# Shaping a minibinder for an ArsR-type target

Our target is an HTH arsR-type domain-containing protein.

Target sequence: MEPKRLIEDLLGSRARVKILKALALHEELTISLLIQKTKLNHALVSKHLRNLIDADLVQEKKFGRIKIYRYKIENVIARSFQTFLKIWEGEG

Starting binder: MAEELLKAFMNGDFEKAAELIKKLSAEELKKFFLEEVGDEFLADIFVKLAKESPTKAVHFFGLGLAIKKMREINKKKGESDDDDDNQ

Predicted starting complex, target first:
Amino acid sequence: MEPKRLIEDLLGSRARVKILKALALHEELTISLLIQKTKLNHALVSKHLRNLIDADLVQEKKFGRIKIYRYKIENVIARSFQTFLKIWEGEG
Amino acid sequence: MAEELLKAFMNGDFEKAAELIKKLSAEELKKFFLEEVGDEFLADIFVKLAKESPTKAVHFFGLGLAIKKMREINKKKGESDDDDDNQ
């Protein structure tokens, strides 16, 4: 079974998986860095960030005009998903 | 006990969760996954992983919960994400 392809299909979006991977790896990113790292447009990144915030996997932090998006490792599901990615994508 | 497995996972005690998975039968594991995630296809994968690597099974369960949560959010918003992968 190919769990990486299954993940993308079941989460409903390769774009969402790209955003989740970037956040799980870097912990905190601005929307500009998310766009750069994922190669997705602003509207698409914003849409998925809103969904991930609603799912309690991502926190939006504001510093004046700057918004930073933090991966919520205190949420056990987010932490487990981070470990899952390391196990499944770290395999040779 | 399925309640102990869920508590261990939710407390972040993934080592205890893996040990509890070792103690459960394939039928108990499938019932547990179905009750928590509600997807029979994923449950069959979970049971298979539990025999190969309880640690992988623990984190596959975490993936299952994330999938369930995202499906619930998509239903509420009426969104389709299929076209996102073509950008």

Every structure and binding outcome here comes from computation rather than measurement.

## The helical contact surface

Let's begin with L65F and S80Y: if we make both, binding is predicted to be compromised. The new phenylalanine rests on target Ile77, just as leucine does, while binder position 80 trades a faint contact with target Lys47 for one with Gly12. These contacts don't explain the loss. The starting design remains our template, the best design so far, from which each variant is made.

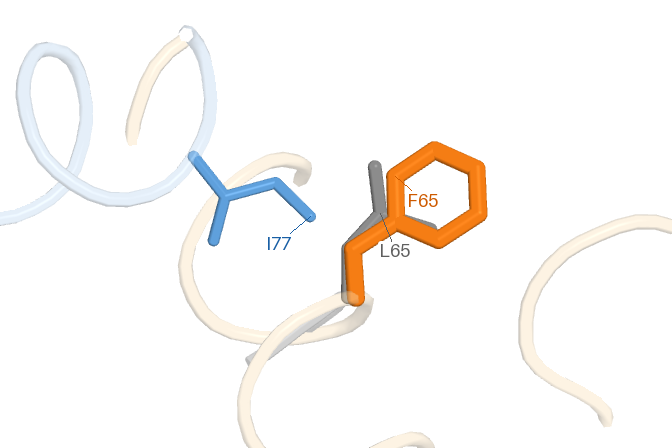
L65F beside target Ile77, with the old side chain gray, the new one orange and the target's residues blue. The close-ups each come from a single predicted structure, whose polar contacts are dashed; the description keeps to bonds found in a majority of the models.

With V58H and L63W applied, predicted binding is greatly reduced. In the template, Val58 grazes target Ser80, and Leu63 sits against target Phe81 and Phe84. The variant cannot be placed reliably, so we have no new contacts to read. Tryptophan may be too bulky here, though the histidine could share the blame.

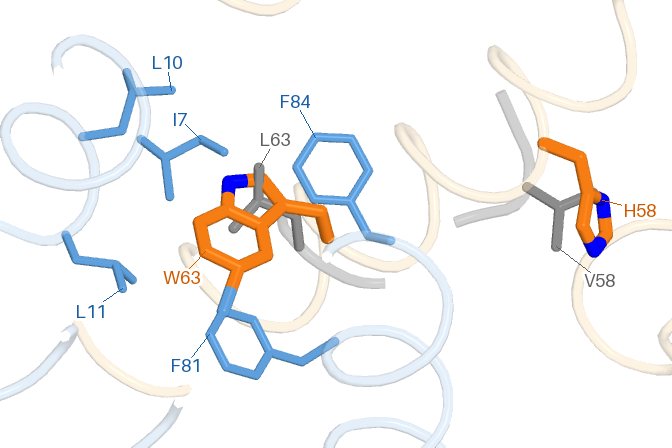
L63W and V58H, with target Leu11, Phe81 and Phe84.

Next come L42M and L49F, and the computed verdict is strongly stabilizing for binding. Methionine keeps the contact with target Leu10, while binder position 49 switches from target Trp88 to Phe84. A flexible chain and a new pairing of aromatic rings may fit this nonpolar surface better, even though some contacts vanish elsewhere. We can't divide the credit, and both mutations enter the template.

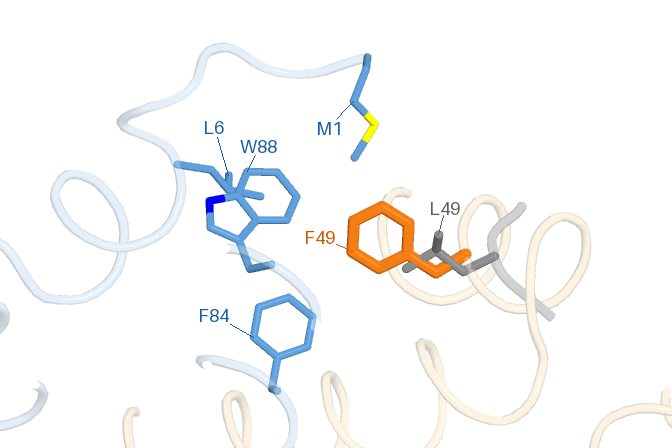
L49F among target Leu6, Phe84 and Trp88.

We flag F9V with I45E as looser than the template in the prediction. Binder Phe9 lies against target Ser80, whereas the smaller valine only brushes Val76. Binder Ile45 lightly touches target Glu2 and Leu6, and glutamate holds neither. Lost nonpolar surface, or an acid placed near another acid, could be responsible.

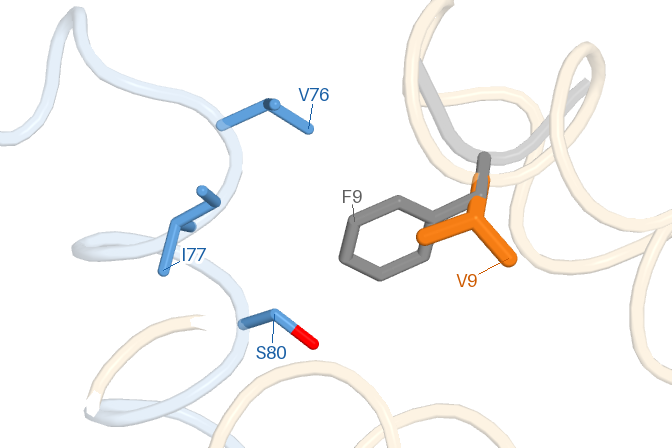
F9V near target Val76, Ile77 and Ser80.

In the modelled complex, the I67V variant binds more favorably than the template. Valine is one carbon smaller, yet still meets target Leu10 and Leu11. Now look at the rest of the binder: Leu63 reaches target Leu11, Phe9 regains target Val76, and His59 recovers a hydrogen bond to the backbone of target Ser80. Perhaps less bulk lets the helix settle more snugly. We carry Val67 forward.

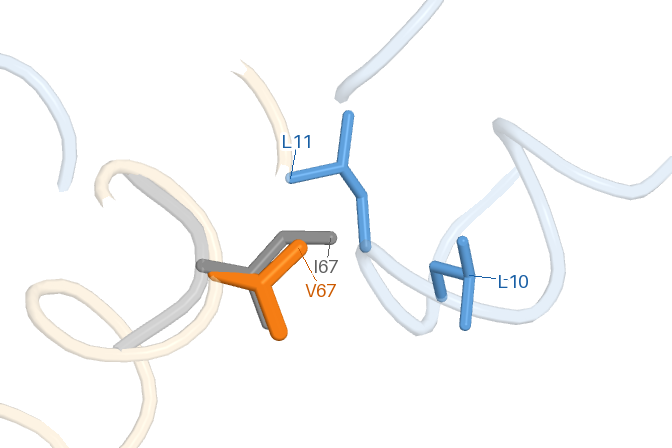
I67V against target Leu10 and Leu11.

For K31E, predicted binding is steady. The charge reverses, but neither side chain, on the binder's third helix, has a lasting contact with the target. We keep Lys31.

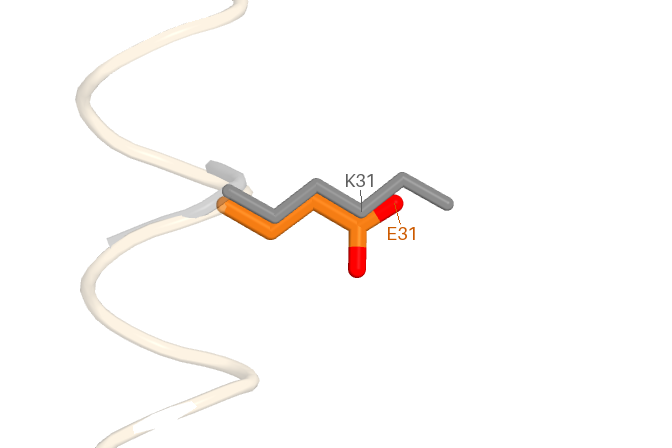
K31E, with no target residue near enough to draw.

## Around the target's aromatic residues

If we make L63I and R71I, binding is expected to be badly compromised. Binder Leu63 spans target Leu11, Phe81 and Phe84, while isoleucine retains only Phe84. The two are equal in size but branch differently, which suggests that shape matters. However, binder position 71 also loses its light touch on target Leu10, and a salt bridge from binder Lys48 to target Glu2 disappears, so the cause may be shared.

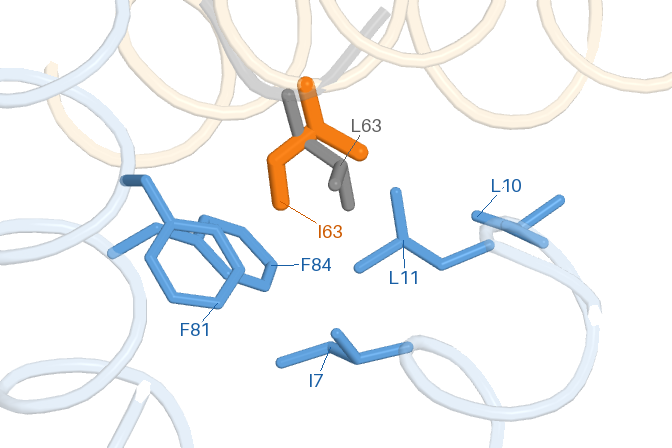
L63I among target Leu11, Phe81 and Phe84.

With M42V and K56W applied, modelled binding is sharply reduced. Binder Lys56 does two jobs: its carbon chain lies along target Ile87 and Trp88, and its charged tip can pair with target Glu91. Tryptophan has no charge and contacts target Phe84 instead. Valine still meets target Leu10, but binder Phe41 loses that residue, and binder Phe49 loses Phe84. Either mutation could be disturbing the packing.

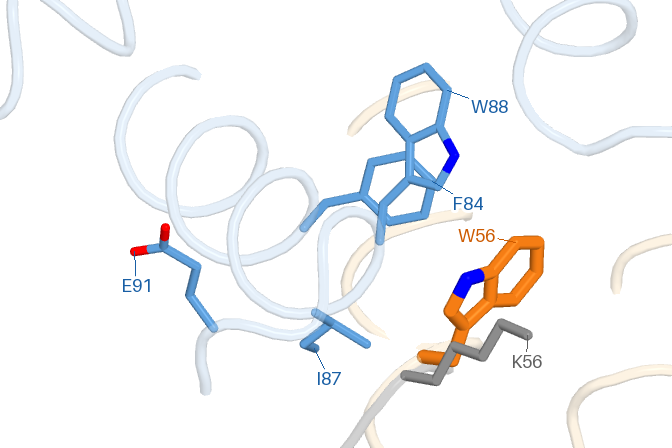
K56W with target Phe84, Ile87, Trp88 and Glu91.

Now take E52Q with A66I, where the predicted verdict is stabilizing for binding. Binder Ala66 scarcely reaches target Leu57 and Ile77; isoleucine presses against both, and against Phe81. Meanwhile, glutamine removes a negative charge close to target Glu2. Filling a hydrophobic gap and easing repulsion are both plausible gains, and the pair joins the template.

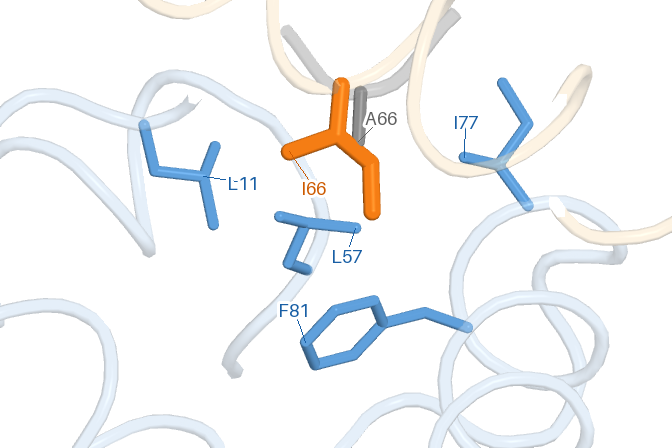
A66I among target Leu57, Ile77 and Phe81.

## The binder's tail and the helix leading into it

We flag N86H as indistinguishable from the template in predicted binding. Near the binder's end, Asn86 skims target Gly12 and Ser13, and histidine finds no stable partner. There seems little to lose, and the template stands.

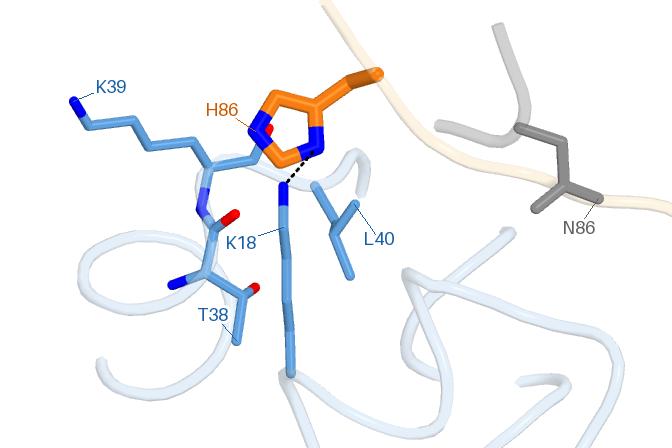
N86H near target Lys18, Thr38, Lys39 and Leu40, with the old binder laid onto the new pose.

In the computed complex, the variant with D81Q and D83L binds about as favorably as the template. Binder Asp81 gives up a salt bridge to target Arg16, and Asp83 a hydrogen bond to target Ser13. Both replacements lean on target Gly12. Polar bonds in a loop may be worth little when water competes for them, or the new packing may compensate. We keep the aspartates.

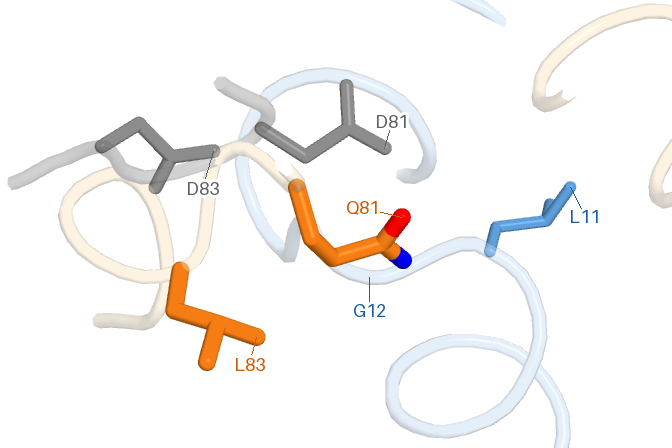
D81Q and D83L near target Leu11 and Gly12, with the old binder laid onto the new pose.

For E79R, expected binding holds steady. Binder Glu79 makes a hydrogen bond to target Asn51, while arginine makes no persistent contact. Binder Asp81 picks up target Lys47, so the tail may simply rearrange. Glu79 stays.

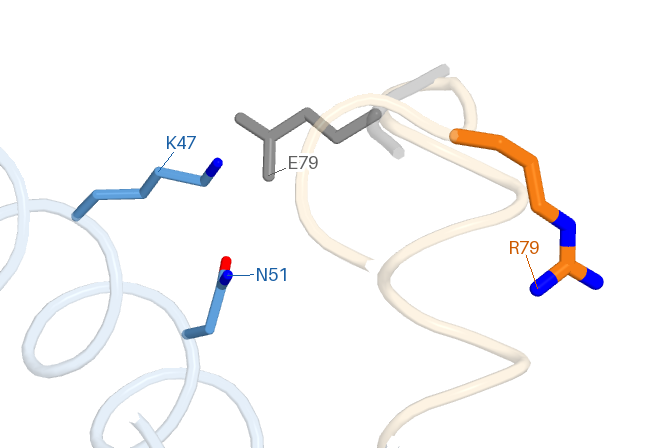
E79R beside target Lys47 and Asn51.

If we introduce H59N and F60R, binding is predicted to suffer severely. In the template, His59 forms hydrogen bonds with target Ser80 and rests against Thr83 and Phe84. Binder Phe60 covers target Leu10 and Phe84. The variant has no trustworthy bound arrangement, so we can only infer that losing both rings, and putting a charge against nonpolar residues, is costly.

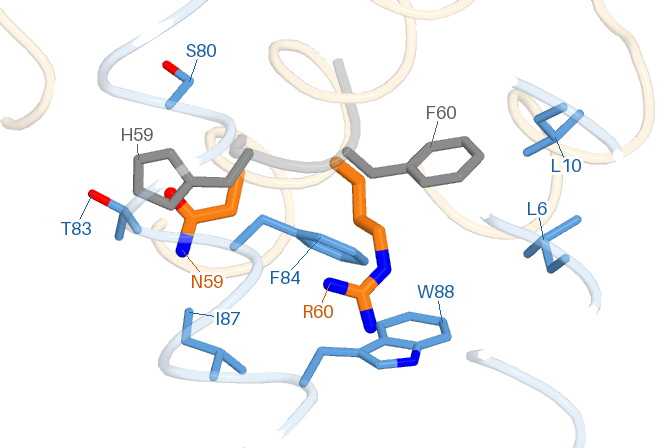
H59N and F60R with target Leu10, Ser80, Thr83 and Phe84.

With N74L and D84V applied, predicted binding is maintained. Binder position 74 only grazes target Arg16 and Asn51, before and after. Binder position 84 goes from brushing target Leu44 to lying against Lys47 and His48. Those extra tail contacts bring no clear benefit, and we adopt neither mutation.

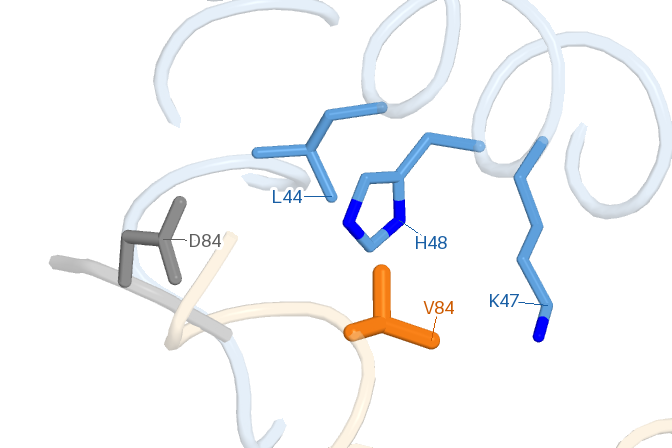
D84V near target Leu44, Lys47 and His48, with the old binder laid onto the new pose.

## The patch around target Leu11

For G12L with V67L, the computed verdict is strongly destabilizing for binding. Binder Leu12, in a loop, makes fuller contact with target Val76 and Arg79 than glycine does. But binder Leu67 keeps only target Leu11, losing Leu10, and the salt bridge from binder Lys56 to target Glu91 breaks. Leucine may fit poorly at 67, or the loop may need glycine's flexibility.

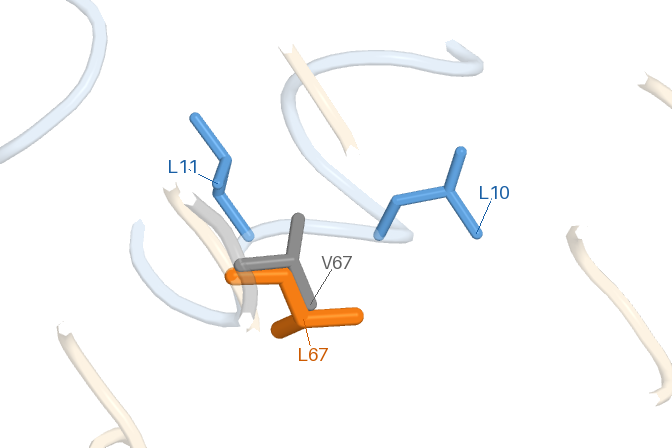
V67L against target Leu10 and Leu11.

We flag L63A as predicted to be far looser than the template. Alanine's lone methyl group keeps target Phe81 but loses Leu11 and Phe84. Binder Ile66 picks up target Leu11, yet the bridge to target Glu91 again disappears. This mutation comes alone, so we can assign the loss to position 63, probably through an underfilled pocket.

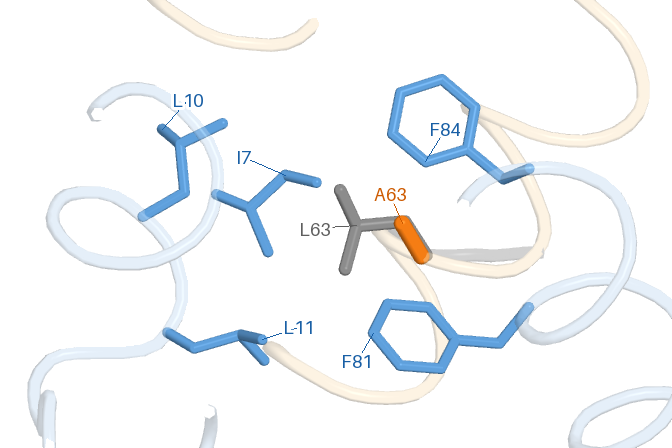
L63A among target Leu11, Phe81 and Phe84.

When modelled with the target, the variant with L63P and D85T binds far less favorably than the template. The template's Leu63 occupies that same pocket, and its Asp85 touches target Arg14; the variant's placement is too uncertain to interpret. Proline lacks the backbone hydrogen that a helix relies on, making it the likelier culprit, although the pair doesn't prove that.

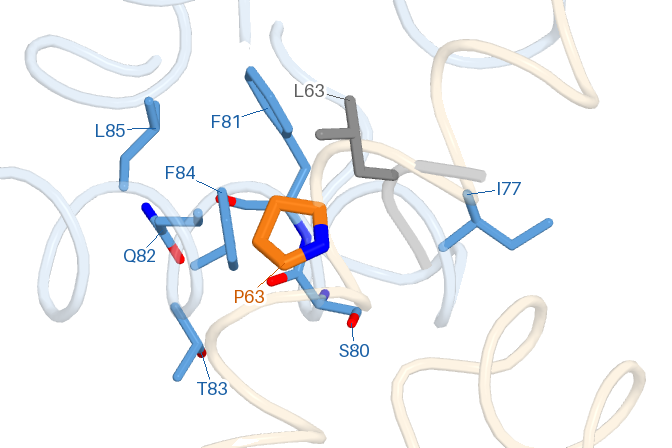
L63P near target Ser80, Phe81 and Phe84, with the variant laid onto the template's pose.

## What this target wants

Our best design carries L42M, L49F, E52Q, A66I and I67V. It is predicted to bind far better than the start, with a confidently modelled interface.

Final binder: MAEELLKAFMNGDFEKAAELIKKLSAEELKKFFLEEVGDEFMADIFVKFAKQSPTKAVHFFGLGLIVKKMREINKKKGESDDDDDNQ

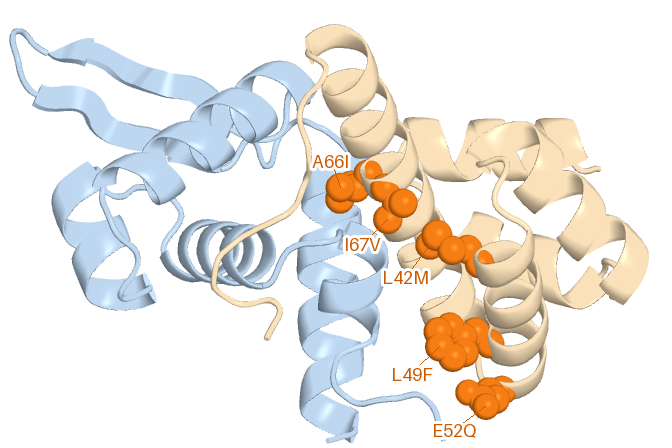
The whole final complex, with the target pale blue, the binder pale orange and side chains that differ from the start as orange spheres.

So what do we take away? The predictions favor a binder helix whose nonpolar side chains closely fit target Leu10, Leu11, Ile77, Phe81 and Phe84. On the binder, that means leucine at 63 and compact valine at 67, each supported by a single mutation. Paired mutations also favor isoleucine at 66, methionine at 42, phenylalanine at 49 and a neutral residue at 52. They argue for keeping Lys56 for its packing and charge, His59 for its hydrogen bonds, and Phe60 for its ring.

The predictions disfavor shrinking, enlarging or reshaping binder Leu63, putting proline in its helix, and adding charge to the nonpolar face. Mutations confined to the tail make little computed difference, even when a salt bridge is lost, so we should spend our effort on the fit of the hydrophobic core.